# Mutating a nanobody against an esterase β-sheet

How can a binder cover greasy side chains while satisfying the charges around them? This site on an esterase from Sulfolobaceae mixes leucines and valine with lysines and glutamates, across β-strands and neighbouring loops. Burying the hydrocarbon is favourable, but stripping water from a charged group is costly unless a polar partner replaces it.

Target sequence: MQNLEYVFEDVVRIYDTDAQGIAHYAAYYRFFTNTIEKFFNEKVGIPYPNVNEELWFVMVESHAVYHKPVKLGDRLTVLLSVKLLSKKVIRFDLKILNKGDLTTEGYLIQVAINPKIWKSVEIPKEILDKLSLT

Starting nanobody: QVQLQESGGGLVQAGGSLRLSCAASGNISSYMLLGWYRQAPGKEREFVAGIVRDVTEYADSVKGRFTISRDNAKNTVYLQMNSLKPEDTAVYYCAAKDFRRKTDYWGQGTQVTVSS

Folding the sequences together gives this model.
């Protein structure tokens, strides 16, 4: 299965940090999700996570491992790799670099859902073509 | 397998400039970090600057003075070092880091000496 890769730059902001000035664990999901949103908007050119009235991407699993903290003002390089697990399921793998170090790695797993009937569906070929995952 | 070769080091007076080059060969992906690290005598190797595709990052101590750039056609990474200080004296290493395979490749290093 072919992986599509994307790189994004983010910055740790005051609302990402706890009372100690260090990014709290929930902030890393902002970095993950912001990267995925930019990938869809800038590289793929389709709306995300609500692609259209018959197709939503719905998260069903997430995981993160925190190796090193990041702090207010740090510039982060976020690496994204995207692959199909099945005709219905996309996996997003994310790694966050800060000052040349891998600080965090994680993944999000999302299922293609038709929201009108709330059932999983195969990702349409036209969407797969835009993602370059065929 | 990746091979890296640095050049451009030398002796320079404080306030001066140097440009380091790192020629890369082998299977370089755009998803790898290409970067510069340095090690002064008695100290640990530290990050200086890195680039992944077009995204750059700098250590706080060199921000505003050093610029990393990449020539994709020549498969070469550059470090432009301006306003050099004696504290910048170190062996500078080029690195390619593959976070997918968790494999790092290093050059042999080039000495930069900044005299006061």
């Amino acid at each position: 299965m072919q992986n599509l890769e994307y790189v994004f730059e983010d910055v740790v902001r005051i609302y990402d940090t706890d009372a100690q000035g260090i990014a709290h664990y929930a902030a890393y999901y902002r970095f993950f999700t912001n990267t995925i949103e930019k990938f869809f908007n800038e590289k793929v050119g389709i709306p995300y996570p609500n692609v259209n009235e018959e197709l939503w991407f719905v998260m069903v699993e997430s995981h993160a491992v925190y190796h090193k903290p990041v702090k207010l003002g740090d510039r982060l390089t976020v690496l994204l790799s995207v692959k199909l697990l099945s005709k219905k399921v996309i996996r997003f793998d994310l790694k966050i670099l800060n000052k040349g170090d891998l600080t965090t790695e994680g993944y999000l797993i999302q299922v293609a859902i038709n929201p009108k009937i709330w059932k999983s569906v195969e990702i349409p070929k036209e969407i797969l073509d835009k993602l370059s995952l065929t | 397998q990746v091979q890296l070769q640095e050049s451009g080091g030398g002796l320079v007076q404080a306030g001066g400039s140097l440009r380091l080059s790192c020629a890369a060969s082998g299977n370089i992906s755009s998803y790898m970090l290409l970067g510069w690290y340095r090690q002064a005598p008695g100290k640990e190797r530290e990050f200086v600057a890195g680039i992944v595709r077009d995204v750059t990052e700098y250590a706080d101590s060199v921000k505003g003075r050093f610029t990393i750039s990449r020539d994709n056609a020549k498969n070469t990474v550059y470090l432009q070092m301006n306003s050099l200080k004696p504290e910048d004296t170190a062996v500078y290493y080029c690195a390619a880091k593959d976070f997918r395979r968790k494999t790092d490749y290093w050059g042999q290093g080039t000495q930069v000496t900044v005299s006061s």

All structures and outcomes here are computed predictions; none comes from an experiment. Residues are numbered sequentially along each chain, without an antibody numbering scheme. Each variant is built on and compared with the reference, the best design so far.

## Y31H

Once Y31H is introduced, the nanobody is predicted to bind more loosely. In CDR1, Y31 rests against target E5, L79 and L80. Histidine is smaller and more polar, so it may cover this patch less well, but its placement is uncertain. The starting design remains the reference.

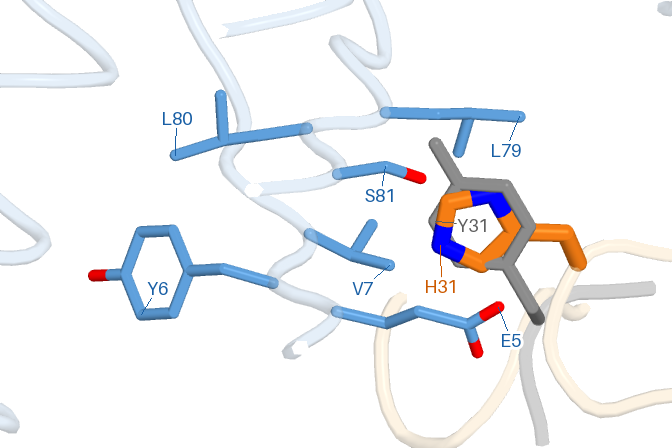
Y31H near target E5, L79 and L80, with the old side chain in gray, the new one in orange and target residues in blue. Each close-up shows one of several predicted models, with close polar atoms joined by dashes; only those that persist from model to model count as bonds in the text.

## R53T/F99W

With R53T/F99W included, the binder is expected to underperform the reference. R53 in CDR2 hydrogen-bonds to the backbone of target E5 and touches V7, while F99 in CDR3 lies against target K95, L97 and L102. Threonine may lack the reach, or tryptophan may be too bulky. The variant has no reliable structure, neither mutation can be singled out, and both are dropped.

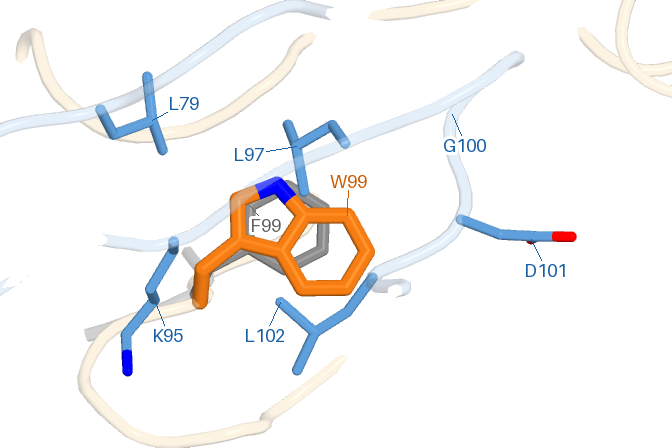
F99W beside target K95, L97 and L102.

## V52L/F99Y

For V52L/F99Y, the predicted strength of binding shrinks. V52 in CDR2 sits against target V7, T77 and L79. Leucine changes its size and branching, while tyrosine at binder position 99 adds a hydroxyl near the target's leucines. Either could disturb the fit, though the new contacts are unresolved. The reference stands.

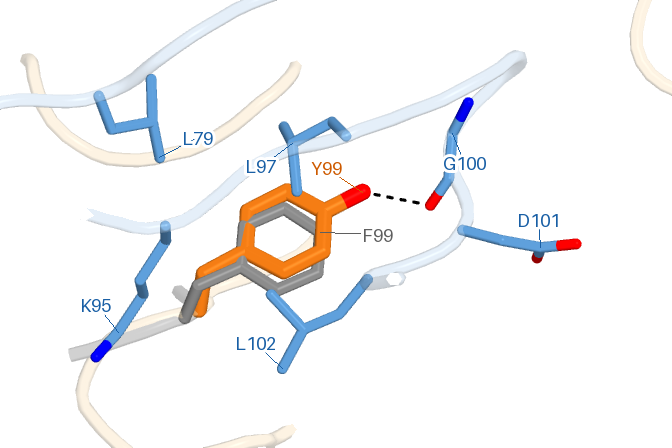
F99Y with target L79, K95, L97 and L102.

## E57S/F99D

Once E57S/F99D is in place, modelled binding loosens. E57 in CDR2 touches target N98 and K99 and hydrogen-bonds to the K99 backbone. Serine may fall short of that loop, and aspartate replaces the binder's F99 ring with a charge ill suited to leucines. With no dependable pose, both explanations are inferences, and neither mutation is kept.

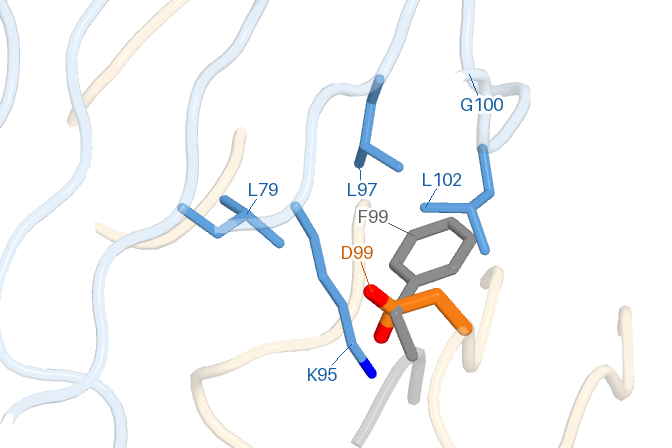
F99D near target K95, L97 and L102.

## V52Y

As long as it carries V52Y, the binder is predicted to trail the reference. The compact valine fits against target V7, T77 and L79, where a large phenol ring plausibly lacks room. The tyrosine cannot be placed with confidence, and valine stays.

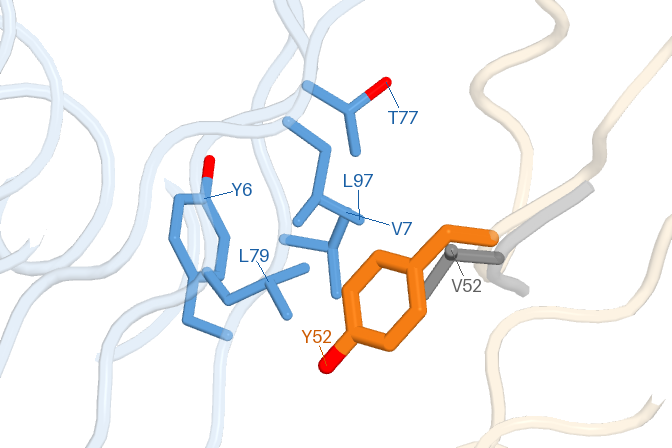
V52Y laid onto the earlier design's pose, with target V7, T77 and L79.

## F99E/R100W

For F99E/R100W, computed binding weakens. These CDR3 mutations remove both the ring that covers target L97 and L102 and the arginine that forms a salt bridge with target E5. Either loss could matter, and where the replacements settle is unclear. The pair is discarded.

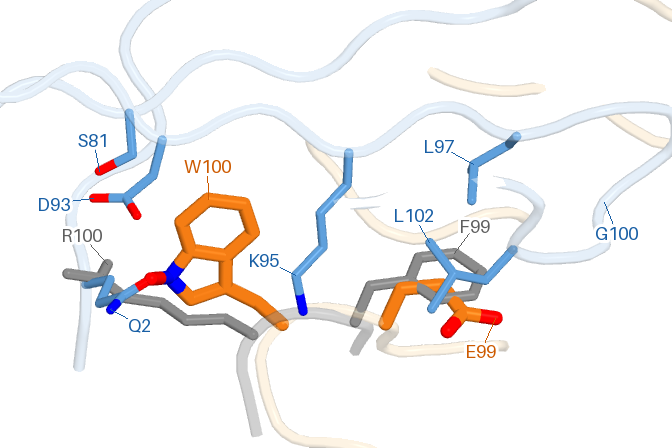
F99E/R100W with target Q2, S81, K95, L97 and L102.

## K102Y

Once K102Y is introduced, the binder is predicted to hold the target more tightly. The CDR3 lysine forms a salt bridge with target E105. Tyrosine instead lies against E105 and hydrogen-bonds to both it and target K95. Its hydroxyl can donate and accept hydrogen bonds, which probably suits this pair of opposite charges.

The gain comes despite the loss of a salt bridge between framework D60 and target K99. This variant becomes the reference.

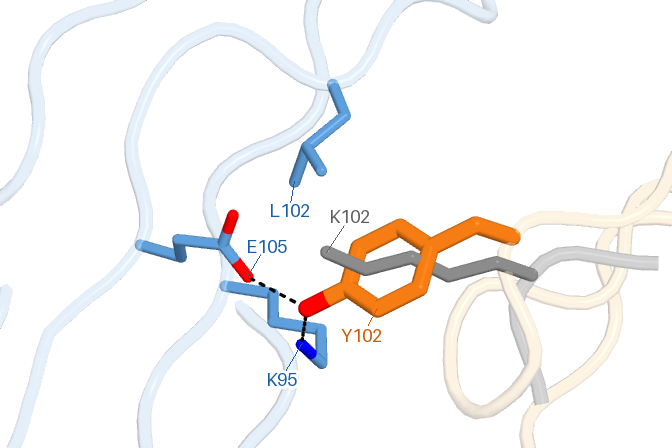
K102Y beside target K95, L102 and E105.

## S30T/Y31H

With S30T/Y31H included, the binder is expected to fall behind the reference. In CDR1, threonine preserves the hydrogen bond from S30 to target E5. Histidine still touches target E5 and L79 and adds a hydrogen bond to the L80 backbone, but gives up tyrosine's packing against L80 and K95. The new bond may not repay that loss, consistent with Y31H alone. Neither mutation is carried forward.

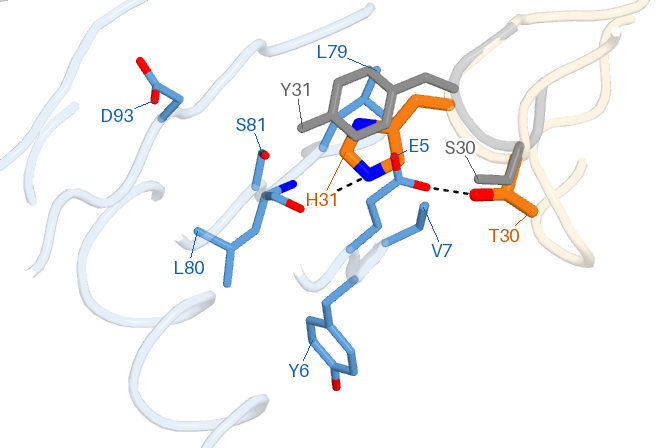
S30T/Y31H near target E5, L79 and L80.

## L33I

For L33I, predicted binding strength drops sharply. L33 in CDR1 touches target L97, whereas isoleucine yields no trustworthy pose. The two are isomers, so shape is the likely issue: branching next to the backbone may disturb local packing. Leucine stays.

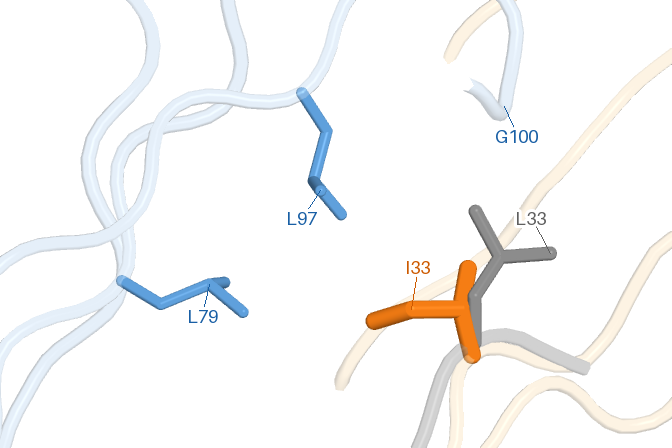
L33I with target L79, L97 and G100.

## Y31D/V52I

Once Y31D/V52I is in place, modelled binding tightens. D31 leaves tyrosine's patch of target E5, L79, L80 and K95 to touch target L4 and hydrogen-bond to its backbone. I52 meets target L4 and L79, where valine meets V7 and L79.

Other binder residues shift too. R53 moves its hydrogen bond from the backbone of target E5 to that of L4, which it also packs against. R100 trades its salt bridge with target E5 for contact with M1, and F99 loses a contact with target L79. A new grip on the target's N-terminal segment may explain the gain, though neither mutation earns the credit alone. Both enter the reference.

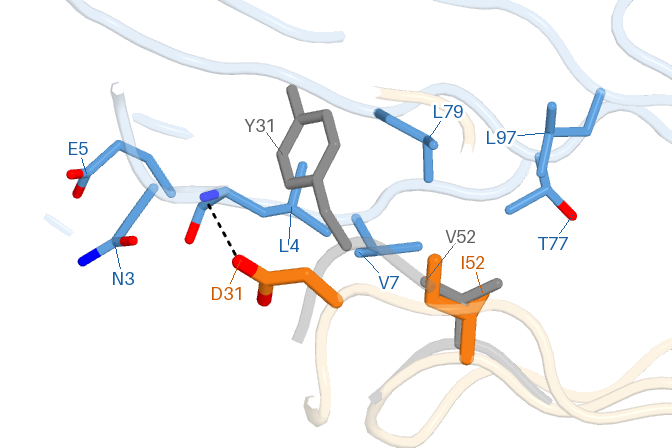
Y31D/V52I beside target L4, E5, V7 and L79.

## S29T

With S29T included, the binder is predicted to track the reference closely. Neither side chain at this CDR1 position makes lasting contact with the target, which probably explains the indifference. Binder R53 stops packing against target L4, at no evident cost. The reference keeps serine.

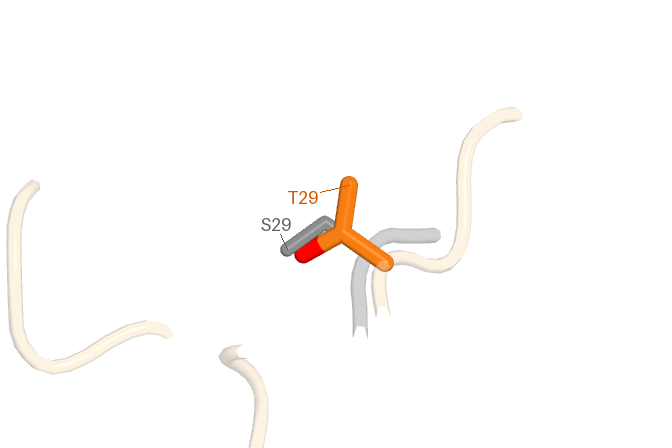
S29T, with no target residue close enough to be drawn.

## L33V/Y102F

For L33V/Y102F, computed binding weakens greatly. Binder L33 now only grazes target L97 and G100, while Y102 rests on target L102 and E105 and hydrogen-bonds to the latter. Valine brings the same early branching as isoleucine, and phenylalanine lacks the bonding hydroxyl. Both could hurt, but the resulting geometry is uncertain. The reference is unchanged.

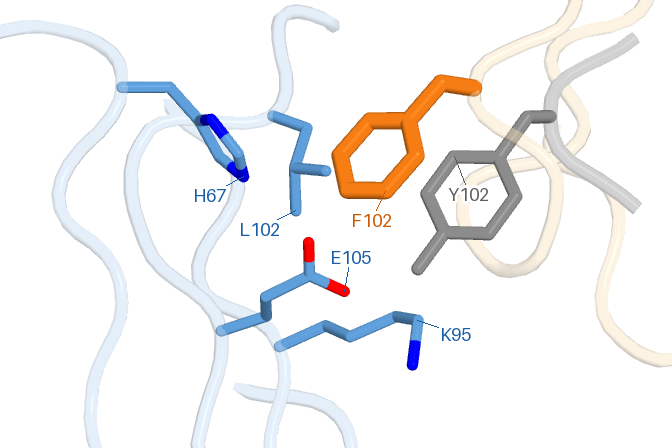
Y102F near target H67, K95, L102 and E105.

## K97R/Y102W

Once K97R/Y102W is introduced, the binder is predicted to bind far more loosely. K97 in CDR3 hydrogen-bonds to the backbone of target G100 and pairs with target D101. Arginine keeps the charge and tryptophan keeps an aromatic ring, yet both reposition their hydrogen-bonding groups, perhaps spoiling these contacts or the bond to target E105. No reliable pose settles the question, and both are dropped.

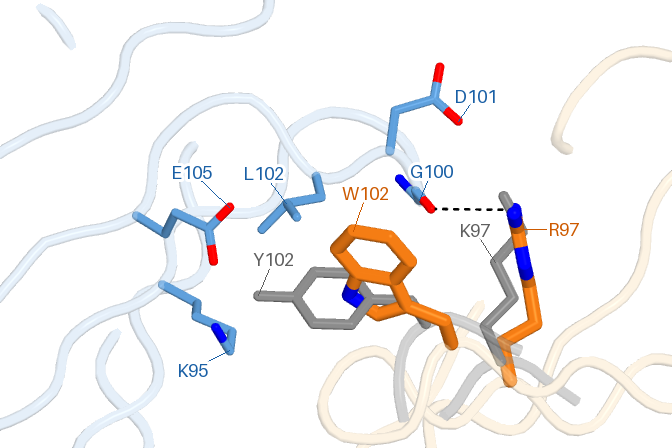
K97R/Y102W with target K95, G100, D101 and E105.

## Y102K

As long as it carries Y102K, the binder is expected to fall far below the reference. Lysine recovers the salt bridge with target E105 but loses the ring's packing on target L102 and E105. This single reversion suggests that packing plus a hydrogen bond is worth more here than a flexible ion pair. Tyrosine stays.

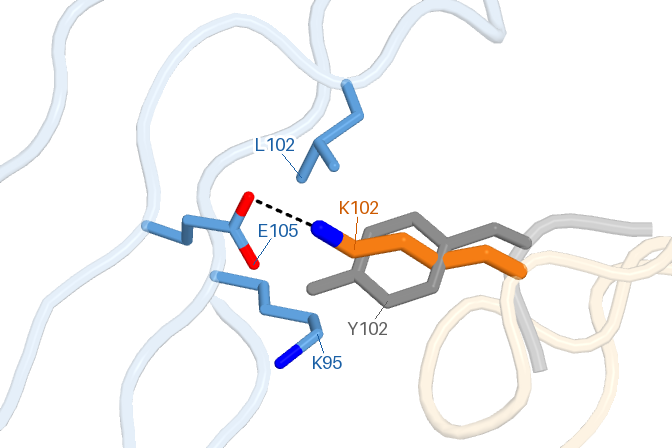
Y102K beside target K95, L102 and E105.

## F99M

For F99M, predicted affinity falls steeply. Binder F99 lies against target L97 and L102, while methionine finds no well-defined placement. Because this mutation comes alone and remains hydrophobic, it suggests that the patch favors the flat, rigid ring. Phenylalanine is retained.

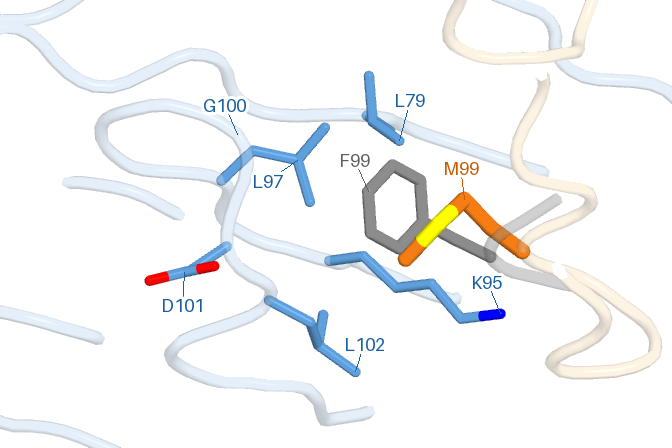
F99M with target L79, L97 and L102.

## L33F/Y102F

Once L33F/Y102F is in place, modelled binding becomes much looser. Binder F33 presses on target L97 and G100, which leucine only brushes, but framework F47 loses contact with G100. Binder F102 forfeits the hydrogen bond and scarcely reaches target L102 and E105. The hydroxyl may hold that ring in place, although the bulkier F33 could share the blame. Neither is kept.

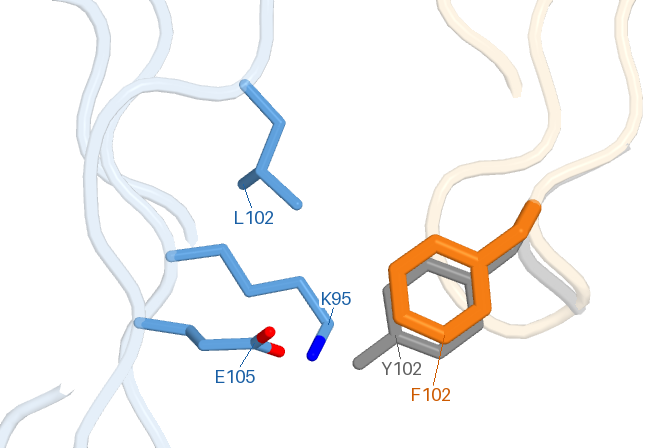
Y102F beside target K95, L102 and E105.

## I28V/R100L

With I28V/R100L included, the binder is predicted to outbind the reference. Position 28 in CDR1 has no persistent target contact before or after. Binder R100 touches target M1 and hydrogen-bonds to the Q2 backbone, whereas leucine nestles against target N3, L4 and K95.

Elsewhere, binder E57 gains a hydrogen bond to target N98, F99 regains target L79, and R101 lets go of target M1. Leucine plausibly suits the hydrocarbon of L4 and K95 without adding a like charge beside that lysine, but its effect is not separated from I28V. Both mutations are carried forward.

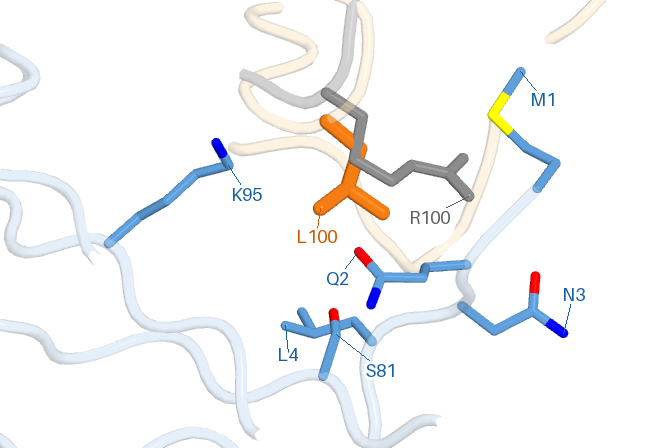
R100L among target M1, Q2, N3, L4 and K95.

## The design with I28V/Y31D/V52I/R100L/K102Y

The best design overall combines these mutations. It is predicted to bind far better than the starting nanobody, and its interface is modelled with confidence.

Final sequence: QVQLQESGGGLVQAGGSLRLSCAASGNVSSDMLLGWYRQAPGKEREFVAGIIRDVTEYADSVKGRFTISRDNAKNTVYLQMNSLKPEDTAVYYCAAKDFLRYTDYWGQGTQVTVSS

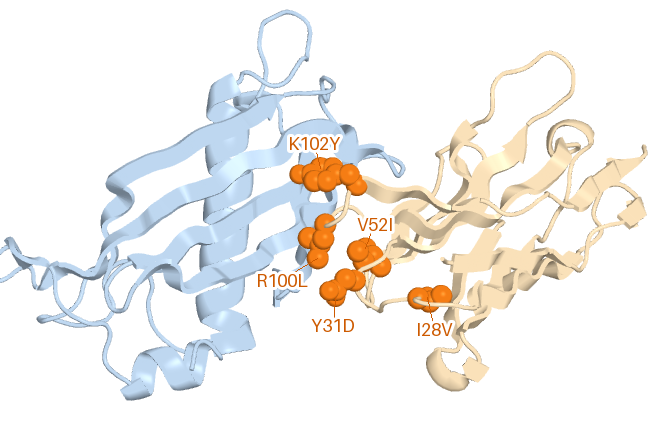
The whole final complex, with the target in pale blue, the binder in pale orange and the side chains that differ from the start as orange spheres.

## What this target wants from a binder

The predictions favor closely fitted hydrophobic side chains on the sheet, with hydrogen bonds around them. In CDR3, that means phenylalanine at 99 over target L79, L97 and L102, and tyrosine at 102 linking target K95 and E105.

Around target L4, the favored binder combines a small polar D31, aliphatic I52 and L100, and R53 reaching to the backbone, although the mutations there come only from paired changes. Binder V55 covers target V7, E9 and T77, while Y37, F47, E57 and K97 hold the target's N98–G100 loop.

The predictions argue against tyrosine at binder position 52, histidine at 31, methionine at 99 and lysine at 102. Every variant that replaces L33, F99 or Y102 fares worse, even when the swap looks conservative. At this site, shape and hydrogen-bond geometry appear to matter more than preserving every salt bridge.